The target was the DUF1433 domain-containing protein from Listeria floridensis, possibly a single domain of it.

Target sequence: MKNQEKELIQEQKPRIEKFLNYNFNNIKSISLTNTYTNPTGVVHIEGYINDDKKLWIDAAVSGKNGVEVVNVTNYIDDHYVKPQYRYKFKNVTDIETEEKAKKKESSSTTTPKKRTFSSRYLR

Starting nanobody, numbered sequentially rather than by an antibody scheme: QVQLVESGGGLVQAEGSLRLSCLVSGDTLHSFGMGWYRQAPGKQREFVARIFLGGLTEYADSVRGRFTISKDNSKKTLYLQMGSLQPEDTAVYYCRLRSEEDYWGQGTQVTVSS

The predicted pose of the binder on its target:
Amino acid sequence: MKNQEKELIQEQKPRIEKFLNYNFNNIKSISLTNTYTNPTGVVHIEGYINDDKKLWIDAAVSGKNGVEVVNVTNYIDDHYVKPQYRYKFKNVTDIETEEKAKKKESSSTTTPKKRTFSSRYLR
Amino acid sequence: QVQLVESGGGLVQAEGSLRLSCLVSGDTLHSFGMGWYRQAPGKQREFVARIFLGGLTEYADSVRGRFTISKDNSKKTLYLQMGSLQPEDTAVYYCRLRSEEDYWGQGTQVTVSS
Repeated sequence: MKNQEKELIQEQKPRIEKFLNYNFNNIKSISLTNTYTNPTGVVHIEGYINDDKKLWIDAAVSGKNGVEVVNVTNYIDDHYVKPQYRYKFKNVTDIETEEKAKKKESSSTTTPKKRTFSSRYLR
Repeated sequence: QVQLVESGGGLVQAEGSLRLSCLVSGDTLHSFGMGWYRQAPGKQREFVARIFLGGLTEYADSVRGRFTISKDNSKKTLYLQMGSLQPEDTAVYYCRLRSEEDYWGQGTQVTVSS
């Protein structure tokens, strides 16, 4: 693995891990293996999860701060995505913003969630 | 905004071939995998094929060896070359791009007659 490749992977790994763990269940391990550059000059980081090379991932280093969204196989998306993120992921910048807002709150971020009607109205 | 427009569907005889196209419009990060799904009447939508920008491909077992997914980045077009078509391949075929959001085309009908 080239030094520049290792440095990029090390730099971006926390963002990749944050995205995967926030949006998906059952992420037991994350292995990042190599990089490549697409025809438009965007660098991608490839890897896989859960020690299974068939469960591959691909993250573009394209945002202002790097990785924002990780591409996953259809198996991962179909079987591991958390239900609330099935139609839209939370990107890394939004996750970080949410984490900062929660850290600043001193009390009761726990919200009562017992309204059985809402699931029938939300399709 | 990303929009996906499929074309190339139609009626074909068994053992025939078709090539589907999916034109990608709007802002596209060249960083998202694209794929094809299909839905036959009365059945759940099922995965057919996917391609990553780096060339890695996935195929459903039912189409492996008969279908080929490819992409032309300069034309912003995803292709599905379908060969050795059988009546059970009859379905509406959908193009999909999964980024932060999940984008689907409106579909193109493929009908394989015996």

None of these binders was made or tested, and all structures and binding effects are predictions.

The first design combined G33S in the binder's CDR1 with F52S in CDR2. Neither original residue had known contacts, because the starting nanobody could not be reliably placed on the target. Against that starting sequence, which served as the reference, the variant lost on predicted affinity. Its position was uncertain too, so contacts could not explain the loss, and both mutations were dropped.

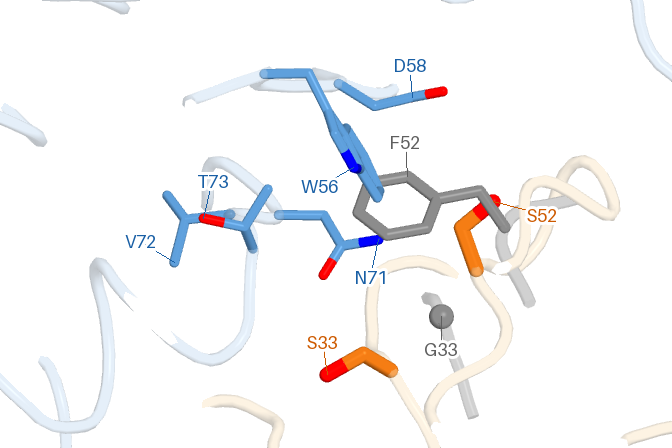
G33S and F52S with target W56, D58 and N71 to T73; in close-ups, old side chains are gray, new ones orange and target residues blue. These views use one predicted model apiece and draw its polar contacts as dashes; some don't hold up in repeat predictions, and the text doesn't count them.

S99Y and E101Y replaced neighboring CDR3 residues that had no established partners. The pair left the predicted stability of the complex about unchanged. This model did have a defined interface: binder Y99 lay against target V69 and N71, and binder Y101 rested on and hydrogen-bonded to target K88. Tyrosine can offer both a broad face and a polar tip, but these contacts brought no clear gain, and the reference stayed.

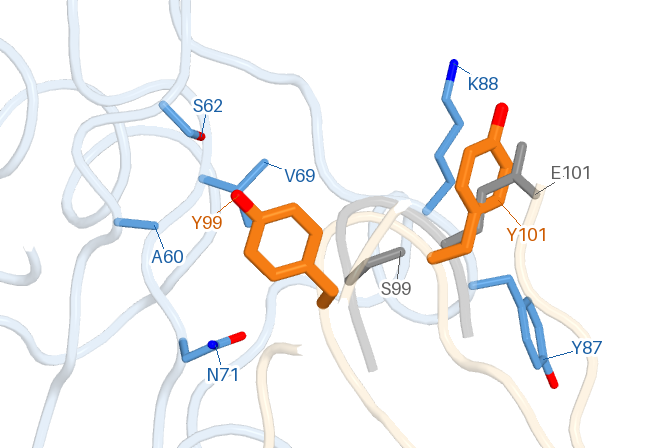
S99Y and E101Y with target V69, N71, Y87 and K88.

F52Y and G54P added a hydroxyl and a backbone constraint to CDR2, at positions whose contacts were unknown. The modeling suggested that the pair loosened binding relative to the reference. No dependable binding mode emerged. Proline may have disfavored a turn that glycine allowed, but its effect could not be separated from the tyrosine's.

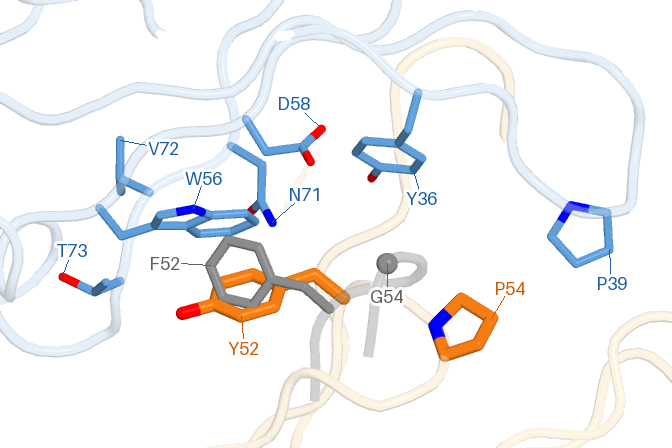
F52Y and G54P with target Y36, P39, W56, D58 and N71.

G33S was tried alone, at a CDR1 glycine with no assigned contact. According to the prediction, the variant bound worse than the reference. It remained unplaced, which left the cause open, but serine was evidently unfavorable in this background even with binder F52 intact.

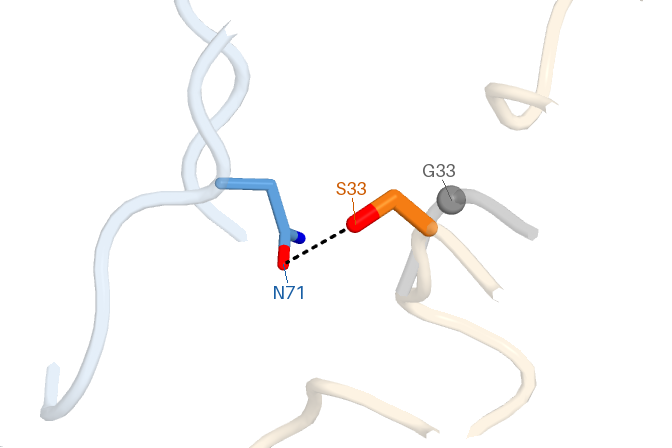
G33S with target N71.

R98I exchanged a CDR3 arginine of unknown role for a branched hydrophobic residue. The variant was flagged as probably a looser binder than the reference. The mutation removed a positive charge and a hydrogen-bond donor, though the model was too uncertain to show whether either mattered.

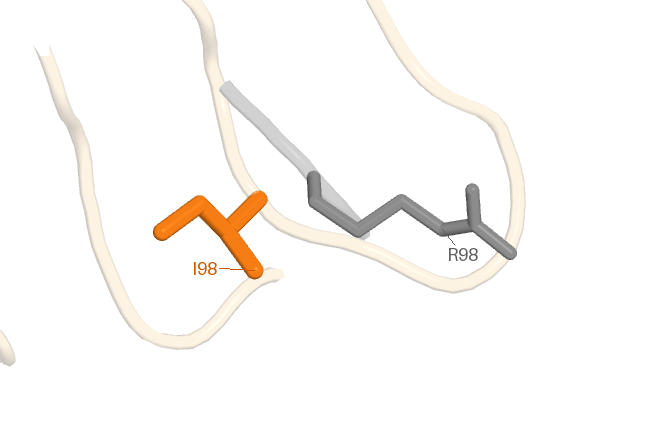
R98I, with the old binder laid onto the new pose and no target residue close enough to draw.

H30N put a smaller polar side chain in CDR1, where the histidine had no identified partner. Against the reference, it lost on predicted affinity. The asparagine had no trustworthy contacts that could explain why.

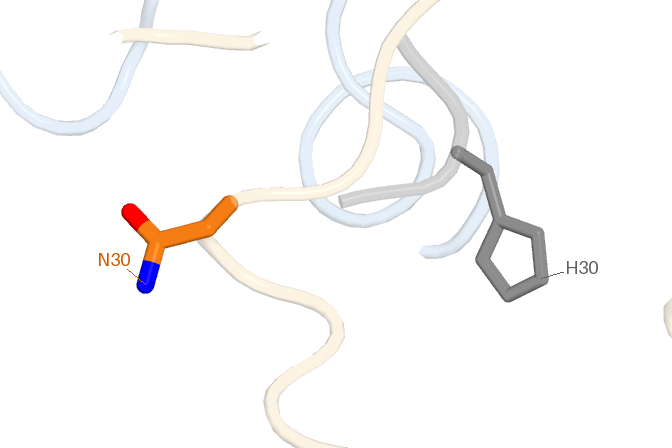
H30N, with the old binder superposed on the new pose and no target residue within drawing range.

S99Q lengthened a polar CDR3 residue whose surroundings on the target were undefined. The change was computed to destabilize the complex. Extra reach did not settle the nanobody onto a site, and no structural reason for the loss was apparent.

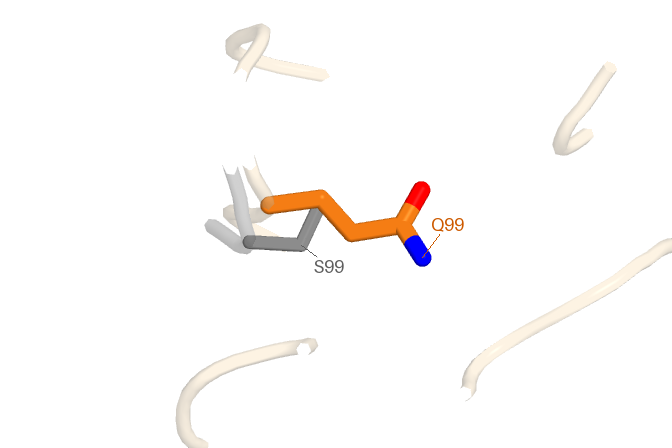
S99Q, with the old binder overlaid on the new pose and no target residue near enough to show.

S31Y and F52A added an aromatic ring to CDR1 and removed one from CDR2, again without known contacts for the old residues. The models suggested looser binding than for the reference. The variant's placement was unreliable, so neither the added bulk nor the missing ring could be blamed.

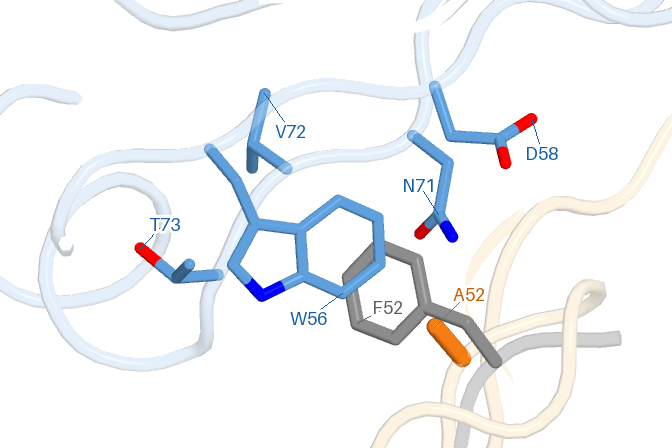
F52A with target W56, D58 and N71 to T73.

F52I and L56F swapped hydrophobic side chains at CDR2 positions that had no assigned partners. The variant was predicted to bind worse than the reference and gave no interpretable interface. Every replacement of binder F52 so far had been unfavorable, although each had come with a second mutation.

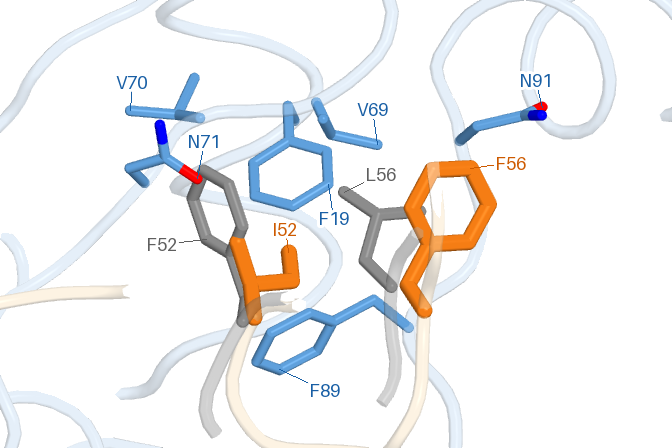
F52I and L56F with target F19, V69, N71, F89 and N91, the old binder laid onto the new pose.

G54A added a methyl group to a CDR2 glycine with no established contact. It was flagged as probably looser than the reference. Contacts offered no explanation, but the losses with both alanine and proline were consistent with a loop that needed glycine's backbone freedom. The starting sequence remained the reference.

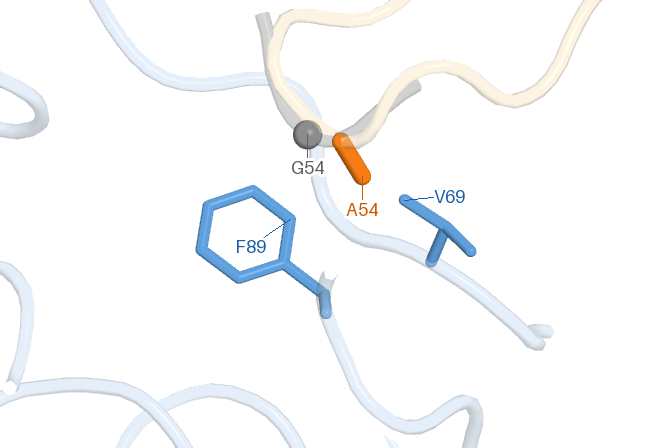
G54A with target V69 and F89, the old binder laid onto the new pose.

L56R introduced a long, positively charged side chain into CDR2, replacing a leucine with no known partner. Against the reference, the variant won on predicted affinity by a large margin. The nanobody now had a well-defined position, with its R56 forming a salt bridge to target E46 and lying against target W56. Arginine probably suited this spot because it could both cover an aromatic ring and make polar bonds, which leucine and phenylalanine could not. This design became the reference.

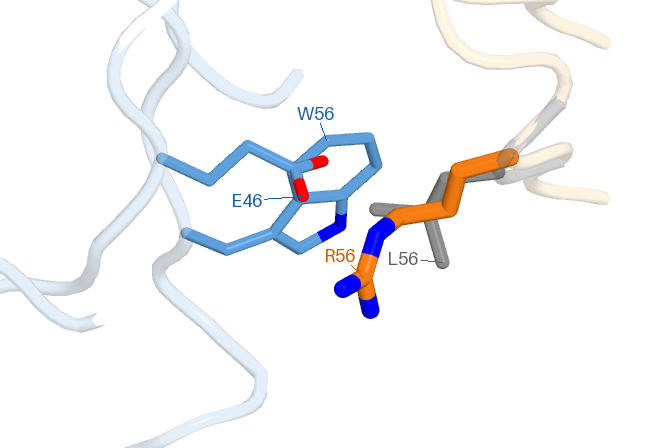
L56R with target E46 and W56.

G33S was next paired with E100Y in CDR3. Binder G33 had only grazed target N71. Binder E100 had lain against target K88, F89 and N91, sharing a backbone hydrogen bond with F89 and bonding to N91, while sitting near the like charge of target D94. The pair was computed to destabilize the complex severely, and the defined binding mode disappeared. Tyrosine may have been too bulky for that close backbone pairing, but the serine had already been unfavorable alone and could have contributed.

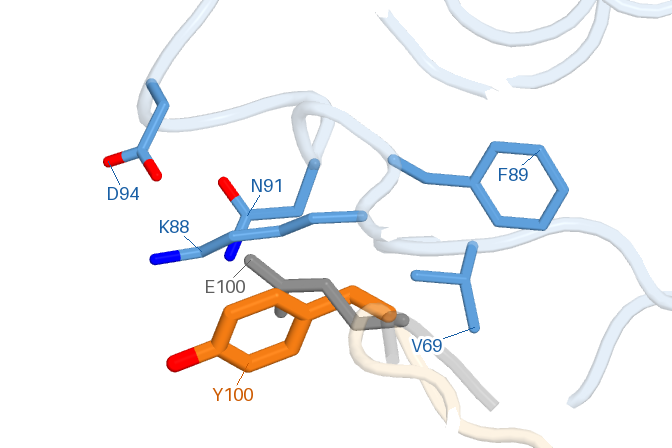
E100Y with target V69, K88, F89, N91 and D94.

R56I replaced the binder arginine that had paired with target E46 and rested on target W56. The modeling suggested far looser binding than for the reference. The nanobody could no longer be placed reliably. Isoleucine thus joined leucine and phenylalanine, suggesting that hydrophobic surface at this position was no substitute for arginine's reach and polar head.

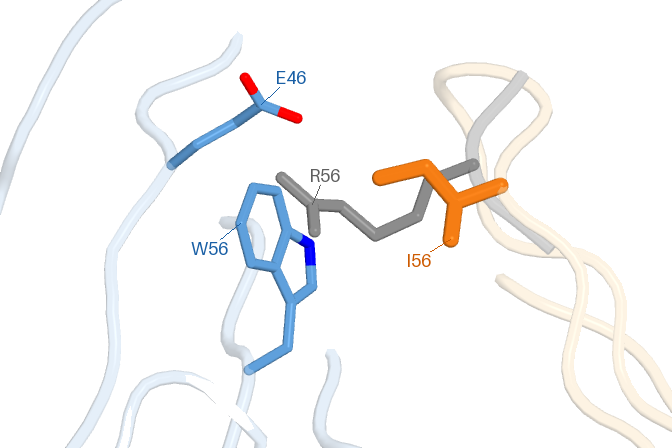
R56I with target E46 and W56.

S31R and D102Y enlarged residues in CDR1 and CDR3. The backbone of binder S31 had hydrogen-bonded to target N71, while binder D102 had touched target Y87 and paired with it backbone to backbone. According to the prediction, the variant bound far worse than the reference. No credible interface remained. Backbone bonds require a close approach, which either larger side chain might have obstructed.

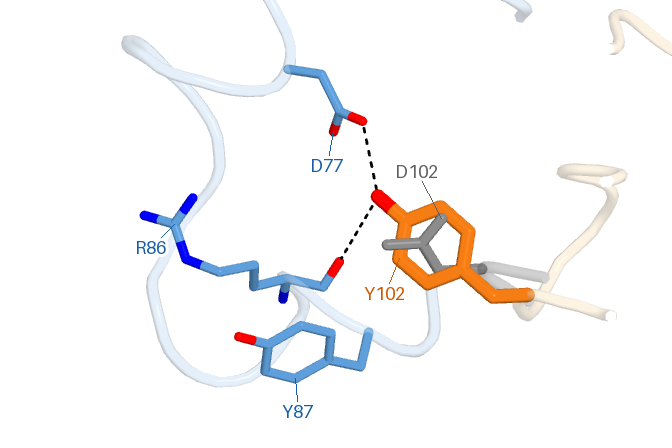
D102Y with target D77, R86 and Y87.

S31L and G33R added bulk in CDR1, where binder S31 had made its backbone bond to target N71 and G33 had brushed the same residue. The variant was flagged as probably far looser than the reference, and its position became uncertain. Crowding near target N71 was a plausible cause. Tyrosine, arginine and leucine at binder position 31 had now all appeared in losing designs, though never alone. The L56R design remained the reference.

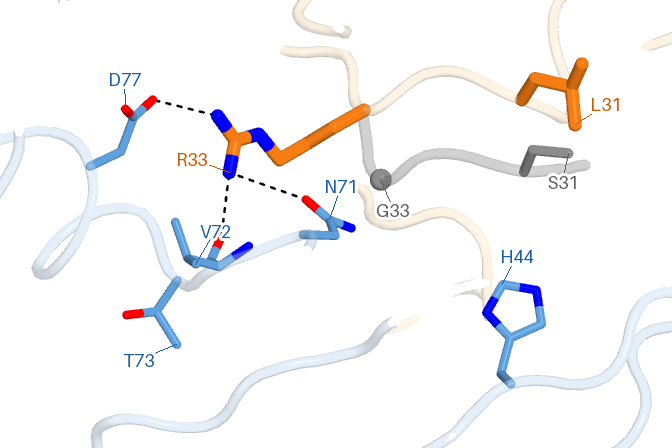
S31L and G33R with target H44, N71 to T73 and D77.

R50G and L53P altered CDR2, where binder R50 had hydrogen-bonded to the backbone of target V72 and binder L53 had touched target H44. Against the reference, the pair won on predicted affinity by a large margin. Binder G50 made no consistent contact, while P53 nestled against target H44, D58 and N71. Binder R56 lost its salt bridge to target E46, so that bond was apparently dispensable here. Proline may have held the loop in a better-fitting shape, or removing R50 may have let it settle closer; neither was tested alone. Both were carried forward into the new reference.

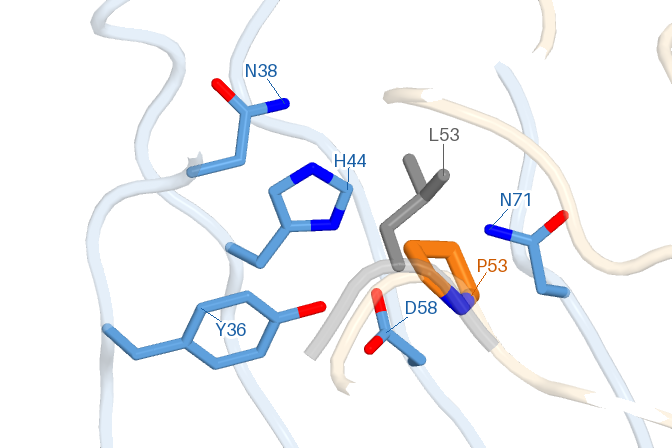
L53P with target Y36, N38, H44, D58 and N71.

G33S was then combined with E100Q. In this reference, the backbone of binder G33 had bonded to target N71. Binder E100 had paired with the backbone of target F89 and touched and bonded to N91, still close to target D94. The mutations were computed to stabilize the complex. Binder S33 kept the bond to N71 and added side-chain contact with it. Binder Q100 kept the backbone pairing, gained another bond to the F89 backbone and lay against target V69, K88, F89 and N91, though the bond to N91 was gone. Elsewhere, binder E58 gained contact with target N74 and a bond to the Y75 backbone, while binder F32 left target V69.

Glutamine plausibly relieved repulsion from target D94 while preserving glutamate's shape, which the equally neutral tyrosine had not done. Serine's earlier losses made glutamine the likelier source of the gain, but the background had changed and neither was isolated in it. This design became the reference.

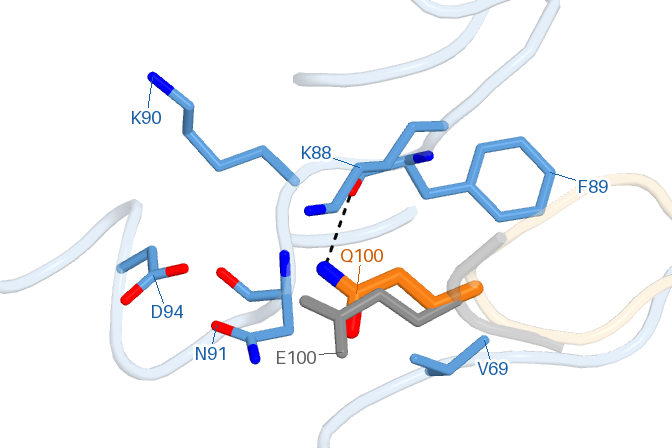
E100Q with target V69, K88, F89, N91 and D94.

S33K and F52L replaced the binder serine beside target N71 and the phenylalanine that had spread across target W56, I57, D58, N71, V72 and T73. The models suggested essentially no change in binding. Binder K33 kept the N71 contacts, reached target T73 and N74, bonded to the V72 backbone and formed a salt bridge with D77. Binder L52 retained only target W56, N71 and T73, and the backbone of binder G54 gained a bond to target D58. New polar contacts may have offset the smaller hydrophobic footprint. Position 33 could evidently hold a long side chain in this setting, but the reference was kept.

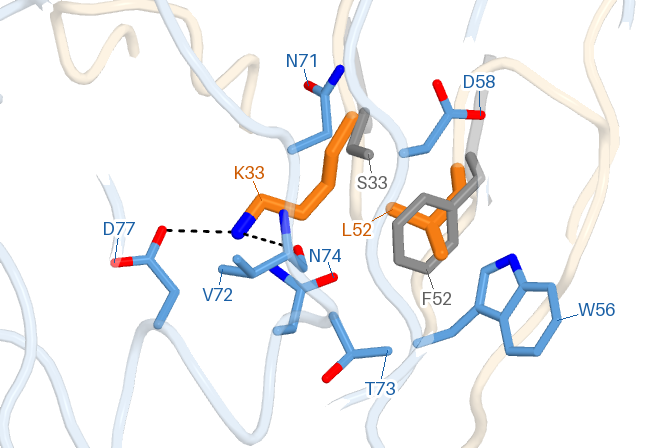
S33K and F52L with target W56, D58, N71 to N74 and D77.

H30Y and F32Y placed tyrosines in CDR1. Binder H30 had rested on target P39 and T40 with a backbone bond to N38, and binder F32 had only skimmed target N71. The variant was predicted to bind about as well as the reference. Binder Y30 preserved those contacts and added a backbone bond to target H44, while Y32 stayed marginal. The rings probably did much the same work as before, and neither mutation was adopted.

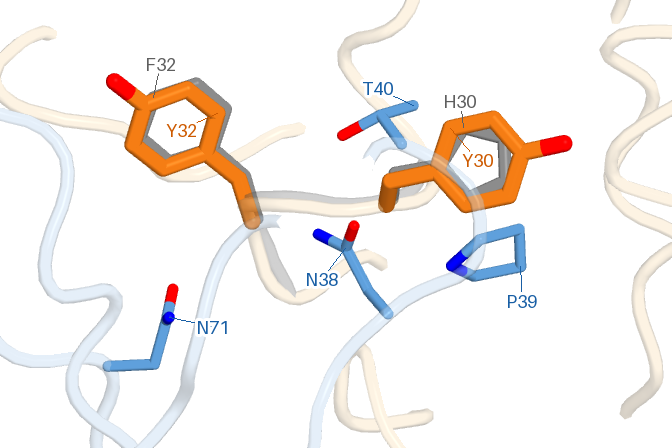
H30Y and F32Y with target N38, P39, T40 and N71.

The best design overall carried G33S, R50G, L53P, L56R and E100Q. It was predicted to bind far better than the starting nanobody, through a confidently modeled interface.

Final sequence: QVQLVESGGGLVQAEGSLRLSCLVSGDTLHSFSMGWYRQAPGKQREFVAGIFPGGRTEYADSVRGRFTISKDNSKKTLYLQMGSLQPEDTAVYYCRLRSQEDYWGQGTQVTVSS

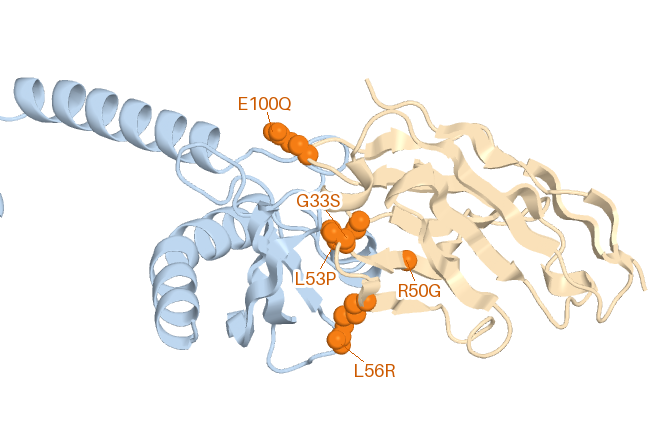
The final complex, with the target pale blue, the binder pale orange and side chains that differ from the start as orange spheres.

Taken together, the predictions favored a binder that covered the target's strand residues around W56 and D58 and the nearby N71 to T73 loop. Binder F52 supplied the broad hydrophobic face, with leucine tolerated alongside K33. Arginine at binder position 56 had the clearest support from single mutations; it ended up against target W56 and bonded to the backbone of target K53. The preferred CDR2 also had glycine at 50 and proline at 53, taken as a pair, and kept G54, whose backbone bonded to target Y36. In CDR1, the models favored a ring at binder position 30 over target P39 and T40, and a small residue at 31 beside target N71. Preferences at 33 depended on the background.

The target's helical patch was met by polar and positive side chains. Binder R96 formed salt bridges with target D77 and D78, binder R98 paired with D77, and framework Y37, F47 and CDR2 E58 gathered around target N74. Of these binder residues, only R98 was varied, so their importance rested mostly on the model. CDR3 ran along target Y87 to N91, pairing backbones through binder Q100 and D102, while E101 formed a salt bridge with target K88. A neutral, glutamate-sized residue appeared to suit binder position 100, near target D94.

The predictions argued against purely hydrophobic residues at binder position 56 and against replacing G54. Isoleucine at 98, asparagine at 30 and glutamine at 99 each lost in the starting background, and bulky replacements at 31, 100 and 102 were disfavored, though only in paired mutations. Additional contacts did not by themselves ensure better predicted binding.